Engineer: What is the target, and where does the antibody sit?

Analyst: It is an SDR family NAD(P)-dependent oxidoreductase from Klebsiella pneumoniae, possibly just one domain. The site centres on a helix and the following loop, plus neighbouring strands and helices. Structures and changes in binding are all computational predictions, with no measurement to confirm them.

Engineer: Here is the target: MARVVVITGGGTGIGAACPRLMRAAGDRVFITGRREAPLQAVADETGATALVGDAADGEVWRQRLLPAILDQTGGIDVLICSAGGQSAKADRRE

The starting Fv, numbered sequentially along each chain, is: VH: QVQLVESGGGVVQPGRSLRLSCAASGFTFSSANMHWIRQSPGKGLEWVAIIILKFNLDYYADSVKGRFTISRDNSKNTLYLQMNSLRAEDTAVYYCAKRPSGYSYSAVLDDVWGQGTTVTVSS VL: DIQMTQSPSTLSTSVGDRVTITCRASQSIMNLLAWYQQKPGKAPKLLIYKGDDLQSGVPSRFSGSGSGTEFTLTISSLQPDDFATYYCQQRLSGFTFGQGTKLEIK

This is the structural model for those sequences.
């Protein structure tokens, strides 16, 4: 039931609204974005975990954000891009 | 109960190799996050490597990148650290650790360390 | 690379005292900070995660506070079992530790 959800751009706009809904459903939620203050405000309100960094930068994603998330969870079930509000498959190597 | 037992430490000359083992029990090994962490009088606690076993992703501290390899054997519930081209500054007690990971914010996090194995690199 | 600086390095103190240990990160780590206790000859033991969340089985006299770059571990009334070395660790990037704070009997 609980899922691991990563929301890019989770400090503003549509990306800021999703964490509240998903935390209420019992999901473990990470929010990412370039600016710490908006992210921390959402994290404080919802209990999401804020990770400052631009997930669209492949090096930042692969080398910094991904290991930080996976160290805590062991997996990602949903990836939401705030600009489109999309879901993605769990990140797996097979 | 979760248990981790390290072995394979010893005294070696610089430039030589050692392989450390960490025998694990009491949890689902194949999906765990596992770390090697070392401790020396000069540098204190220093993170060495992580493997995210579910995805076979590994990451290393810059000080060991290219010389050390973290790996595992799921059939034996065993984590390894292959240490090549050893240097005096690699002298430390090496711990394996199961780091907490979980899908629920309400879950109690279980952070378990072994007792350590000592590596001494000296001429 | 995120550097973690603890202060003080050593603290002489007495049973019953209130103890405060600080940890400063070279850049923001949000709340991704853990505190560990280590006694001689033993592996570190997790006390606090995510800055202020107490690990199961840890006495309530331990507490954590802070976010961003400045974090504090507080022991409200020191007990004999609390004389040890304490480390902070950031879990954002590179999982680096502070250099440790040794609590000694005055």
């Amino acid at each position: 039931m609980a899922r691991v959800v990563v929301i890019t751009g989770g400090g503003t706009g549509i990306g800021a609204a999703c964490p509240r809904l998903m935390r209420a459903a019992g999901d473990r939620v990470f929010i990412t974005g370039r600016r710490e203050a908006p992210l921390q405000a959402v994290a404080d309100e919802t209990g999401a975990t804020a990770l400052v960094g631009d997930a669209a930068d492949g090096e930042v994603w692969r080398q910094r954000l991904l290991p930080a998330i996976l160290d805590q969870t062991g997996g990602i079930d949903v990836l939401i891009c705030s600009a489109g509000g999309q879901s993605a498959k769990a990140d797996r190597r097979e | 109960q979760v248990q981790l037992v390290e072995s394979g430490g010893g005294v070696v000359q610089p430039g030589r190799s050692l392989r450390l083992s960490c025998a694990a029990s009491g949890f689902t090994f194949s999906s765990a996050n596992m770390h090697w962490i070392r401790q020396s009088p000069g540098k204190g606690l220093e993170w060495v490597a992580i493997i995210i076993l579910k995805f076979n992703l590994d990451y290393y501290a810059d000080s060991v990148k290219g010389r050390f390899t973290i790996s595992r054997d799921n059939s034996k519930n065993t984590l390894y650290l292959q240490m090549n081209s050893l240097r005096a500054e690699d002298t430390a007690v090496y711990y394996c650790a199961k780091r907490p990971s979980g899908y629920s914010y309400s879950a109690v996090l279980d952070d378990v360390w072994g007792q350590g194995t000592t590596v001494t690199v000296s001429s | 690379d995120i550097q973690m600086t603890q202060s003080p390095s050593t603290l002489s103190t007495s049973v019953g005292d209130r103890v405060t240990i600080t940890c400063r990160a070279s850049q923001s780590i949000m709340n991704l900070l853990a505190w560990y206790q280590q006694k001689p000859g033993k592996a570190p033991k997790l006390l606090i995660y995510k800055g202020d969340d107490l690990q199961s089985g840890v006495p309530s006299r331990f507490s954590g506070s802070g976010s961003g770059t400045e974090f504090t571990l507080t022991i409200s009334s020191l007990q004999p079992d609390d004389f040890a070395t304490y480390y902070c660790q950031q879990r954002l990037s590179g999982f680096t530790f502070g250099q440790g704070t040794k609590l000694e009997i005055k």

The first candidate is heavy I50L + light F95L. Both existing residues rest against target Asp71. Could this cost the binder some grip?

Analyst: No, the predicted grip stays about the same. Heavy Leu50 has no steady contact and light Leu95 only grazes Asp71, while heavy Tyr103 gains target Thr73. The lost packing seems to matter little. We keep the starting design.

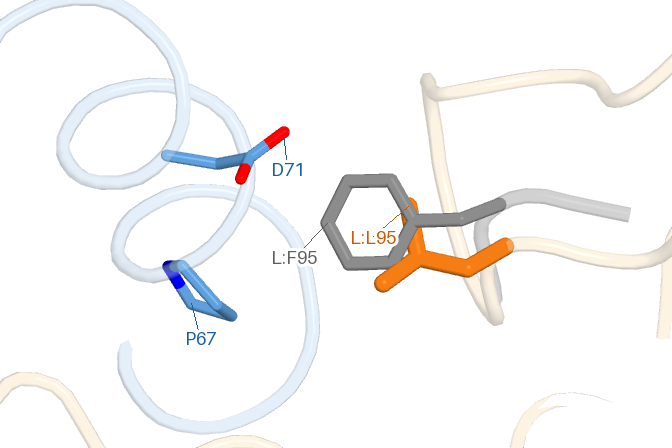
Light F95L near target Pro67 and Asp71, with the old side chain gray, the new one orange and target residues blue. Each close-up shows one of several predicted models, with close polar atoms joined by dashes; the discussion ignores those that don't recur across predictions.

Engineer: Take heavy S101F + heavy Y105D + light L32F. Heavy Ser101 touches target Thr73, light Leu32 touches Leu51, and heavy Tyr105 lies against Arg23 and Arg28, hydrogen-bonding to the Val29 and Gly47 backbone. Gain or loss?

Analyst: A predicted gain, making this the working design. Heavy Asp105 forms salt bridges with both target arginines. Heavy Phe101 covers Thr73 and Gly74, and light Phe32 spans Thr49, Leu51 and Gln72. Charge pairing and broader packing may both contribute.

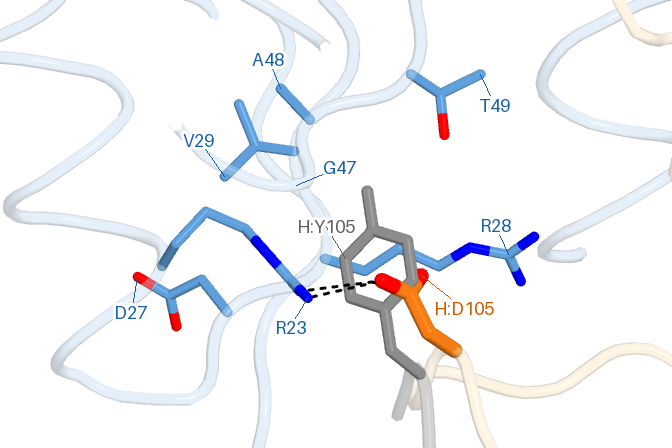
Heavy Y105D near target Arg23 and Arg28.

Engineer: Heavy Phe55 contacts target Leu70, Gly75 and Glu94, and light Ser28 hydrogen-bonds to Glu36. Would switching to heavy F55Y + light S28R improve our hit?

Analyst: Yes, a predicted improvement, and we carry both forward. Heavy Tyr55 retains the packing and adds a hydrogen bond to the target's Ile76 backbone. Light Arg28 forms a salt bridge with Glu36. Either polar interaction could explain it.

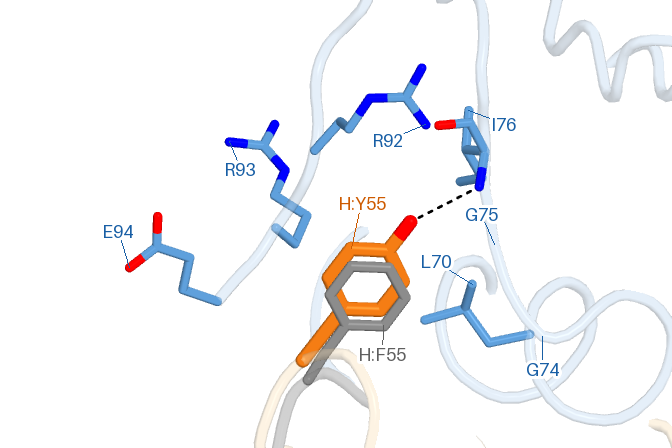
Heavy F55Y near target Leu70, Gly75 and Ile76.

Engineer: Heavy Tyr59 hydrogen-bonds to the target's Arg62 backbone and rests on Gln63 and Pro67, while light Arg28 pairs with Glu36. Could heavy Y59F + light R28Y weaken our hold?

Analyst: Yes, the predicted hold loosens sharply, so we discard it. No reliable pose emerges, leaving no contacts to read. Removing a hydroxyl and a positive charge together may cost too much anchoring.

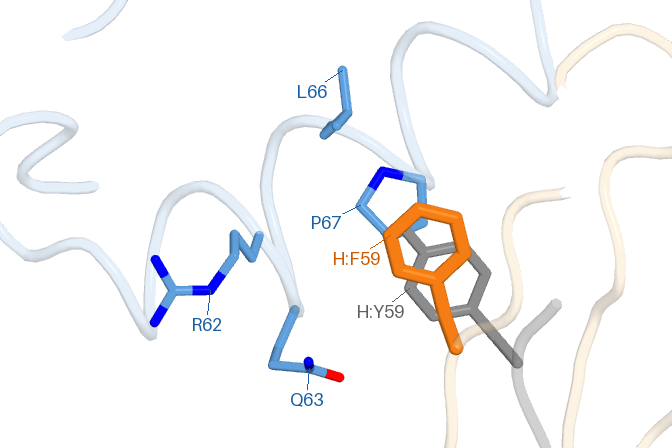
Heavy Y59F near target Arg62, Gln63 and Pro67.

Engineer: How does heavy G102D + light G94L affect binding? Heavy Gly102 hydrogen-bonds through its backbone to target Arg28 and Gln72; light Gly94 has no stable partner.

Analyst: It is a computed gain and becomes the working design. Light Leu94 reaches target Pro67, a plausible hydrophobic benefit. Heavy Asp102 keeps only the Gln72 bond, heavy His35 loses Asp71 and heavy Asp105 loses Arg23, so the contacts explain the gain only partly.

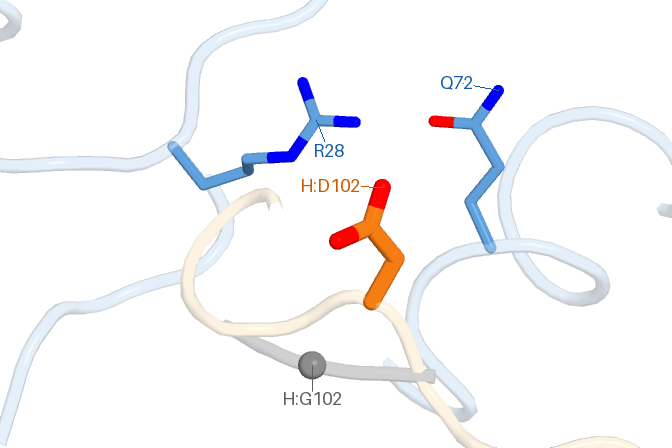
Heavy G102D near target Arg28 and Gln72.

Engineer: Would heavy Y59R + light L94I be an upgrade? Both current residues touch target Pro67, and heavy Tyr59 also engages Arg62 and Gln63.

Analyst: No, a large predicted setback, which we drop. Heavy Arg59 hydrogen-bonds to target Gln63, but neither new residue holds Pro67. Uncovering that nonpolar ring probably outweighs the new bonds.

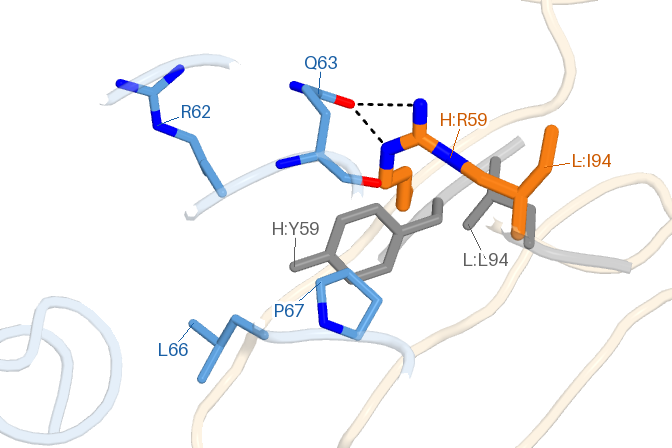
Heavy Y59R + light L94I near target Gln63 and Pro67.

Engineer: Could heavy Y59M + light R28Q loosen the grip? They replace the tyrosine on target Arg62, Gln63 and Pro67 and the arginine on Glu36.

Analyst: Yes, severely in the prediction, so neither stays. Heavy Met59 keeps only Pro67, light Gln28 finds no lasting partner, and light Leu94 slips off Pro67. Two separate anchors appear to weaken at once.

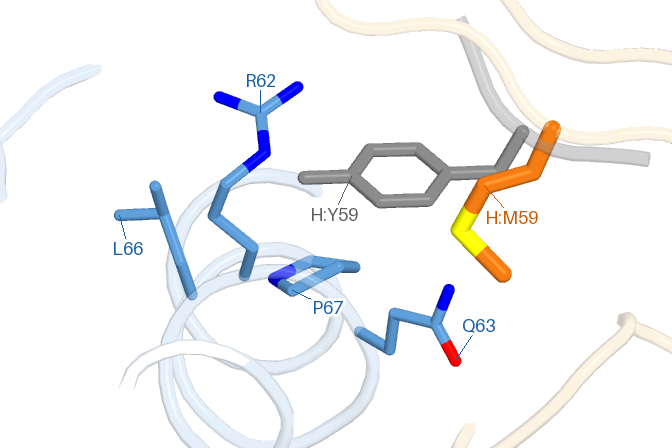
Heavy Y59M near target Arg62, Gln63 and Pro67.

Engineer: Heavy Asp105 now lacks a steady contact, and light Leu94 sits on target Pro67. Is heavy D105W + light L94W a gain or a loss?

Analyst: A predicted loss, and we leave it. Heavy Trp105 merely brushes target Ala2 and light Trp94 brushes Gln63, while heavy Lys54 ends up near the similarly charged Arg93. The bulky rings apparently find nowhere to settle.

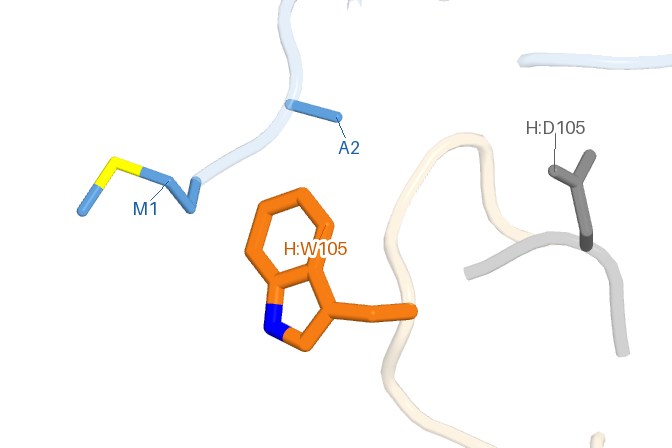
Heavy D105W near target Met1 and Ala2, with the old binder laid onto the new pose.

Engineer: Heavy Phe101 covers target Thr73 and Gly74, light Arg91 forms a salt bridge with Asp71, and light Phe95 leans on that aspartate. Should we swap to heavy F101T + light R91M + light F95E?

Analyst: No, that is a modelled setback. Heavy Thr101 touches Gln72 and Thr73 but misses Gly74. Light Met91 makes a backbone bond to Gln72 but loses the salt bridge, and light Glu95 puts negative charge beside Asp71, probably repelling it. Light Arg28 also loses Glu36.

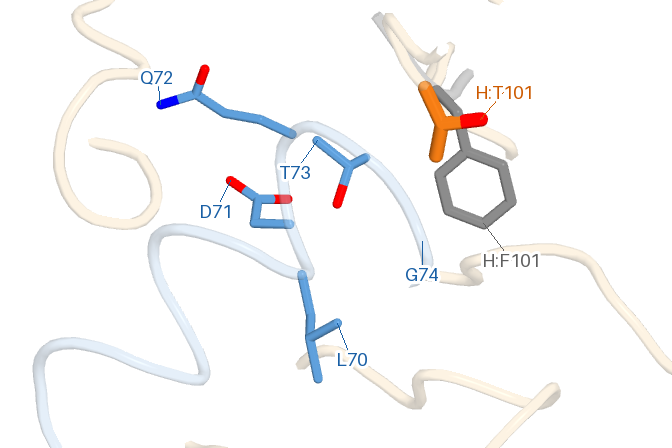
Heavy F101T near target Gln72, Thr73 and Gly74.

Engineer: Heavy Ile52 contacts target Leu70, and light Leu94 contacts Pro67. Could heavy I52V + light L94V cost us grip?

Analyst: Yes, the computed grip loosens, so the working design stands. Heavy Val52 still meets Leu70, but light Val94 loses Pro67, perhaps because it is too short.

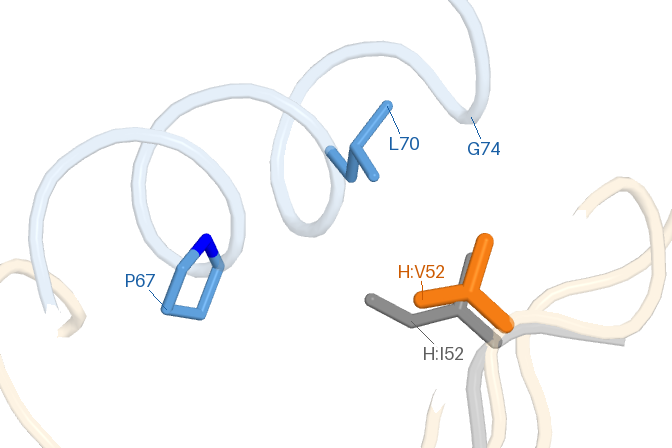
Heavy I52V near target Pro67, Leu70 and Gly74.

Engineer: Would heavy Y55N + heavy F101P help or hurt? Heavy Tyr55 engages target Leu70, Gly75 and the Ile76 backbone; heavy Phe101 covers Thr73 and Gly74.

Analyst: It is a large predicted loss, and is not kept. Heavy Asn55 scarcely reaches Leu70, and heavy Pro101 retains only Thr73. Glycines leave the target's backbone exposed, and broad rings probably cover it better than these small residues.

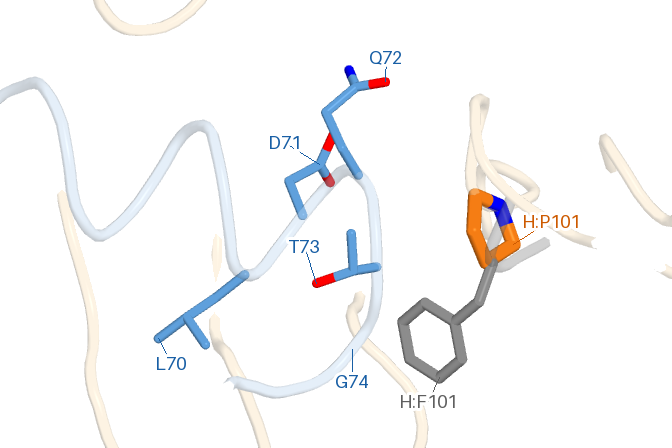
Heavy F101P near target Thr73 and Gly74.

Engineer: Would heavy I52M + light F32D improve our hit? Heavy Ile52 rests on target Leu70, and light Phe32 on Thr49 and Leu51.

Analyst: No, the prediction is a major setback, so we pass. Heavy Met52 spreads over Pro67, Leu70 and Asp71, and light Asp32 pairs with target Arg28. However, the aromatic packing disappears, light Arg28 loses Glu36, and heavy Tyr55 trades its Ile76 bond for Gly74. The new salt bridge seems poor compensation.

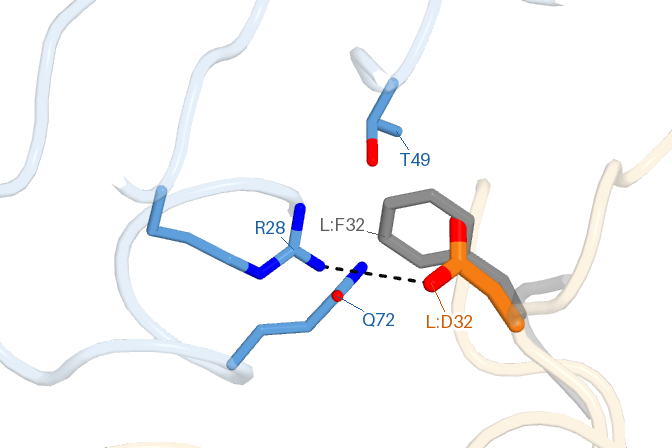
Light F32D near target Arg28, Thr49 and Gln72, with the old binder laid onto the new pose.

Engineer: Heavy Arg99 only skims target Asp71, while light Leu94 lies on Pro67. Could heavy R99E + light L94M weaken the hold?

Analyst: Yes, drastically in the model, and we reject it. There is no trustworthy pose to inspect. Reversing a charge near Asp71 is a plausible cause, though the methionine could contribute.

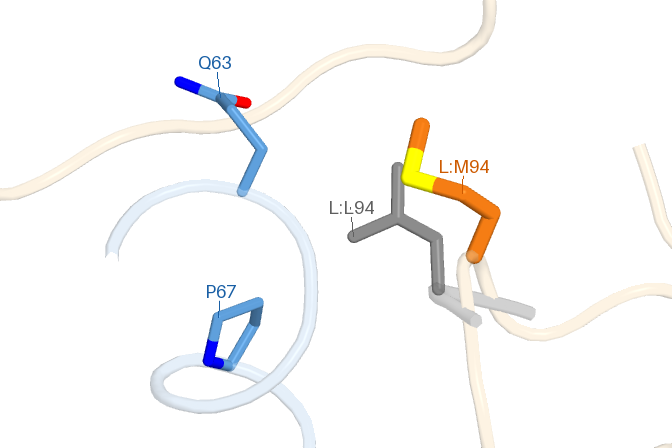
Light L94M near target Gln63 and Pro67, with the variant laid onto the earlier design's pose.

Engineer: Heavy Ile52 touches target Leu70, and light Lys50 sits close to the target's positive Arg28. Is heavy I52E + light K50H a gain or a loss?

Analyst: A steep predicted loss, so both are dropped. Light His50 hydrogen-bonds to target Gln72, but heavy Glu52 sets a charge against hydrophobic Leu70, and light Arg91 loses its Asp71 salt bridge. Those costs likely exceed any relief from removing the lysine.

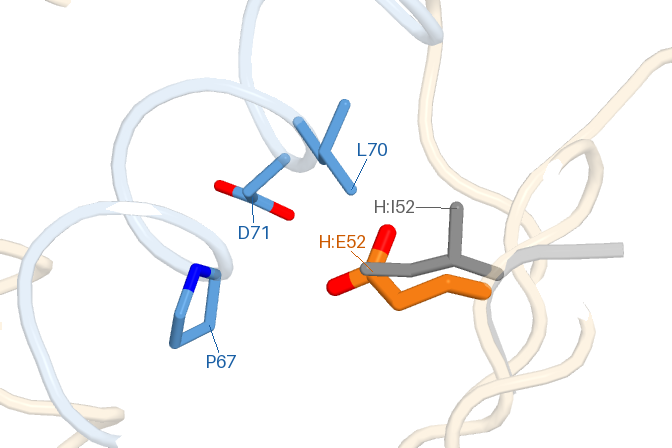
Heavy I52E near target Leu70 and Asp71.

Engineer: Would heavy D102S + heavy D105E + light M30Q be an improvement? Heavy Asp102 shares a backbone bond with target Gln72, heavy Asp105 has no regular partner, and light Met30 touches Ala50 and Leu51.

Analyst: No, it is predicted to be a lateral change, so the working design remains. Heavy Ser102 adds a backbone bond to target Arg28, heavy Glu105 pairs with Arg23, and light Gln30 bonds to the Ala50 and Val52 backbone. Exposed polar contacts may barely repay the water they displace.

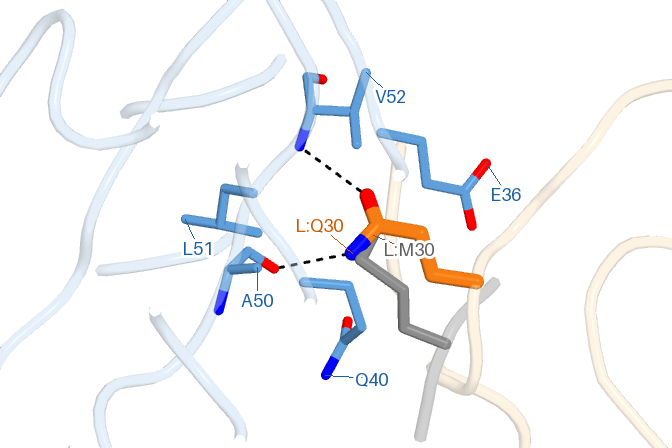
Light M30Q near target Ala50, Leu51 and Val52.

Engineer: Heavy Leu53 makes no consistent contact, and light Ser93 just grazes target Arg64. Could heavy L53Y + light S93I cost some grip?

Analyst: No, the predicted grip tightens, and we adopt both. Heavy Tyr53 lies on target Gly74, light Ile93 packs against Arg64 and Ala68, and heavy His35, Ile50 and Arg99 close around Asp71. This added coverage seems to outweigh losing heavy Tyr59's hydrogen bond and light Arg28's salt bridge.

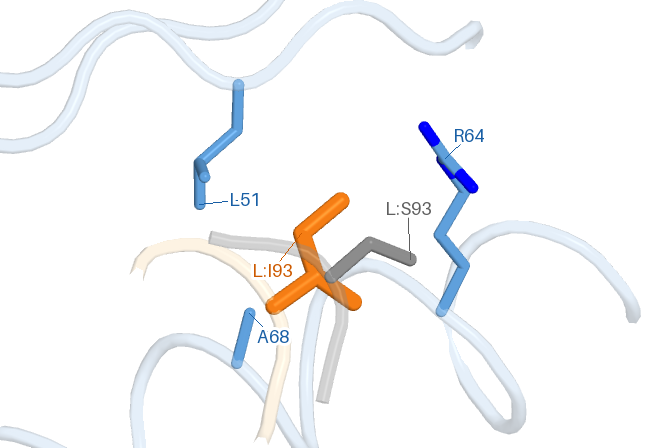
Light S93I near target Arg64 and Ala68, with the old binder laid onto the new pose.

Engineer: Heavy Lys54 lightly touches target Gly74 and Gly75, and heavy Phe101 covers Thr73 and Gly74. Would heavy K54R + heavy F101M be a gain or a loss?

Analyst: A computed loss, which we set aside. Heavy Arg54 bonds to the Gly74 backbone, but heavy Met101 keeps only Thr73, and heavy Tyr103 loses target Met1 and Val4. The ring may help seat the whole CDR-H3 loop.

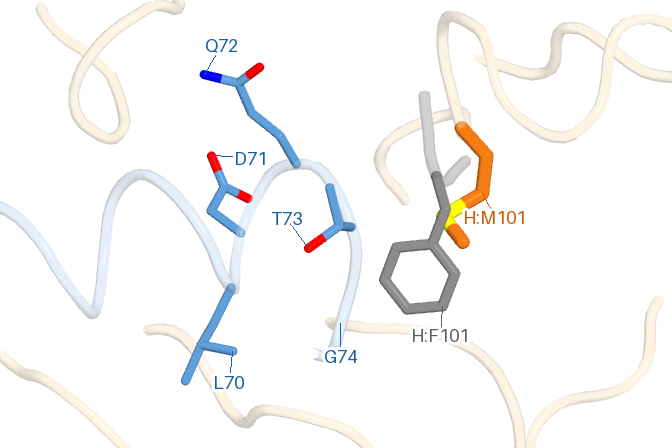
Heavy F101M near target Thr73 and Gly74.

Engineer: Which design comes out best overall?

Analyst: The one carrying heavy L53Y + F55Y + S101F + G102D + Y105D and light S28R + L32F + S93I + G94L. It is predicted to bind far better than the start, with a confidently modelled interface: VH: QVQLVESGGGVVQPGRSLRLSCAASGFTFSSANMHWIRQSPGKGLEWVAIIIYKYNLDYYADSVKGRFTISRDNSKNTLYLQMNSLRAEDTAVYYCAKRPFDYSDSAVLDDVWGQGTTVTVSS VL: DIQMTQSPSTLSTSVGDRVTITCRASQRIMNFLAWYQQKPGKAPKLLIYKGDDLQSGVPSRFSGSGSGTEFTLTISSLQPDDFATYYCQQRLILFTFGQGTKLEIK

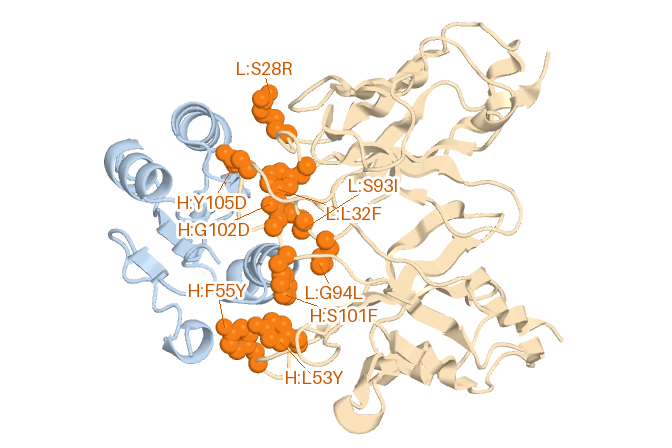
The whole final complex, with the target pale blue, the binder pale orange and side chains that differ from the start as orange spheres.

Engineer: So what does this target want from a binder?

Analyst: Mutations came in groups, so individual roles are inferred. The predictions favor covering the target from Pro67 to Gly75: aromatics at heavy 53, 55 and 101 over the loop, heavy Ile52 on Leu70, and heavy Tyr59 on Pro67. Light Ile93 and Leu94 add aliphatic packing along the helix, with the leucine finally resting on Asp71, and light Phe32 covers target Thr49 and Gln72.

They also favor complementary polar groups. In the final model, heavy His35 and Arg99 engage target Asp71, heavy Asp102 and Asp105 pair with target Arg28 and Arg23, and light Arg28 lies against Glu36.

The predictions argue against acids near target Asp71 or Leu70, against giving up the rings at heavy 55, 59 and 101 or light 32, and against trading packing for an extra hydrogen bond or salt bridge.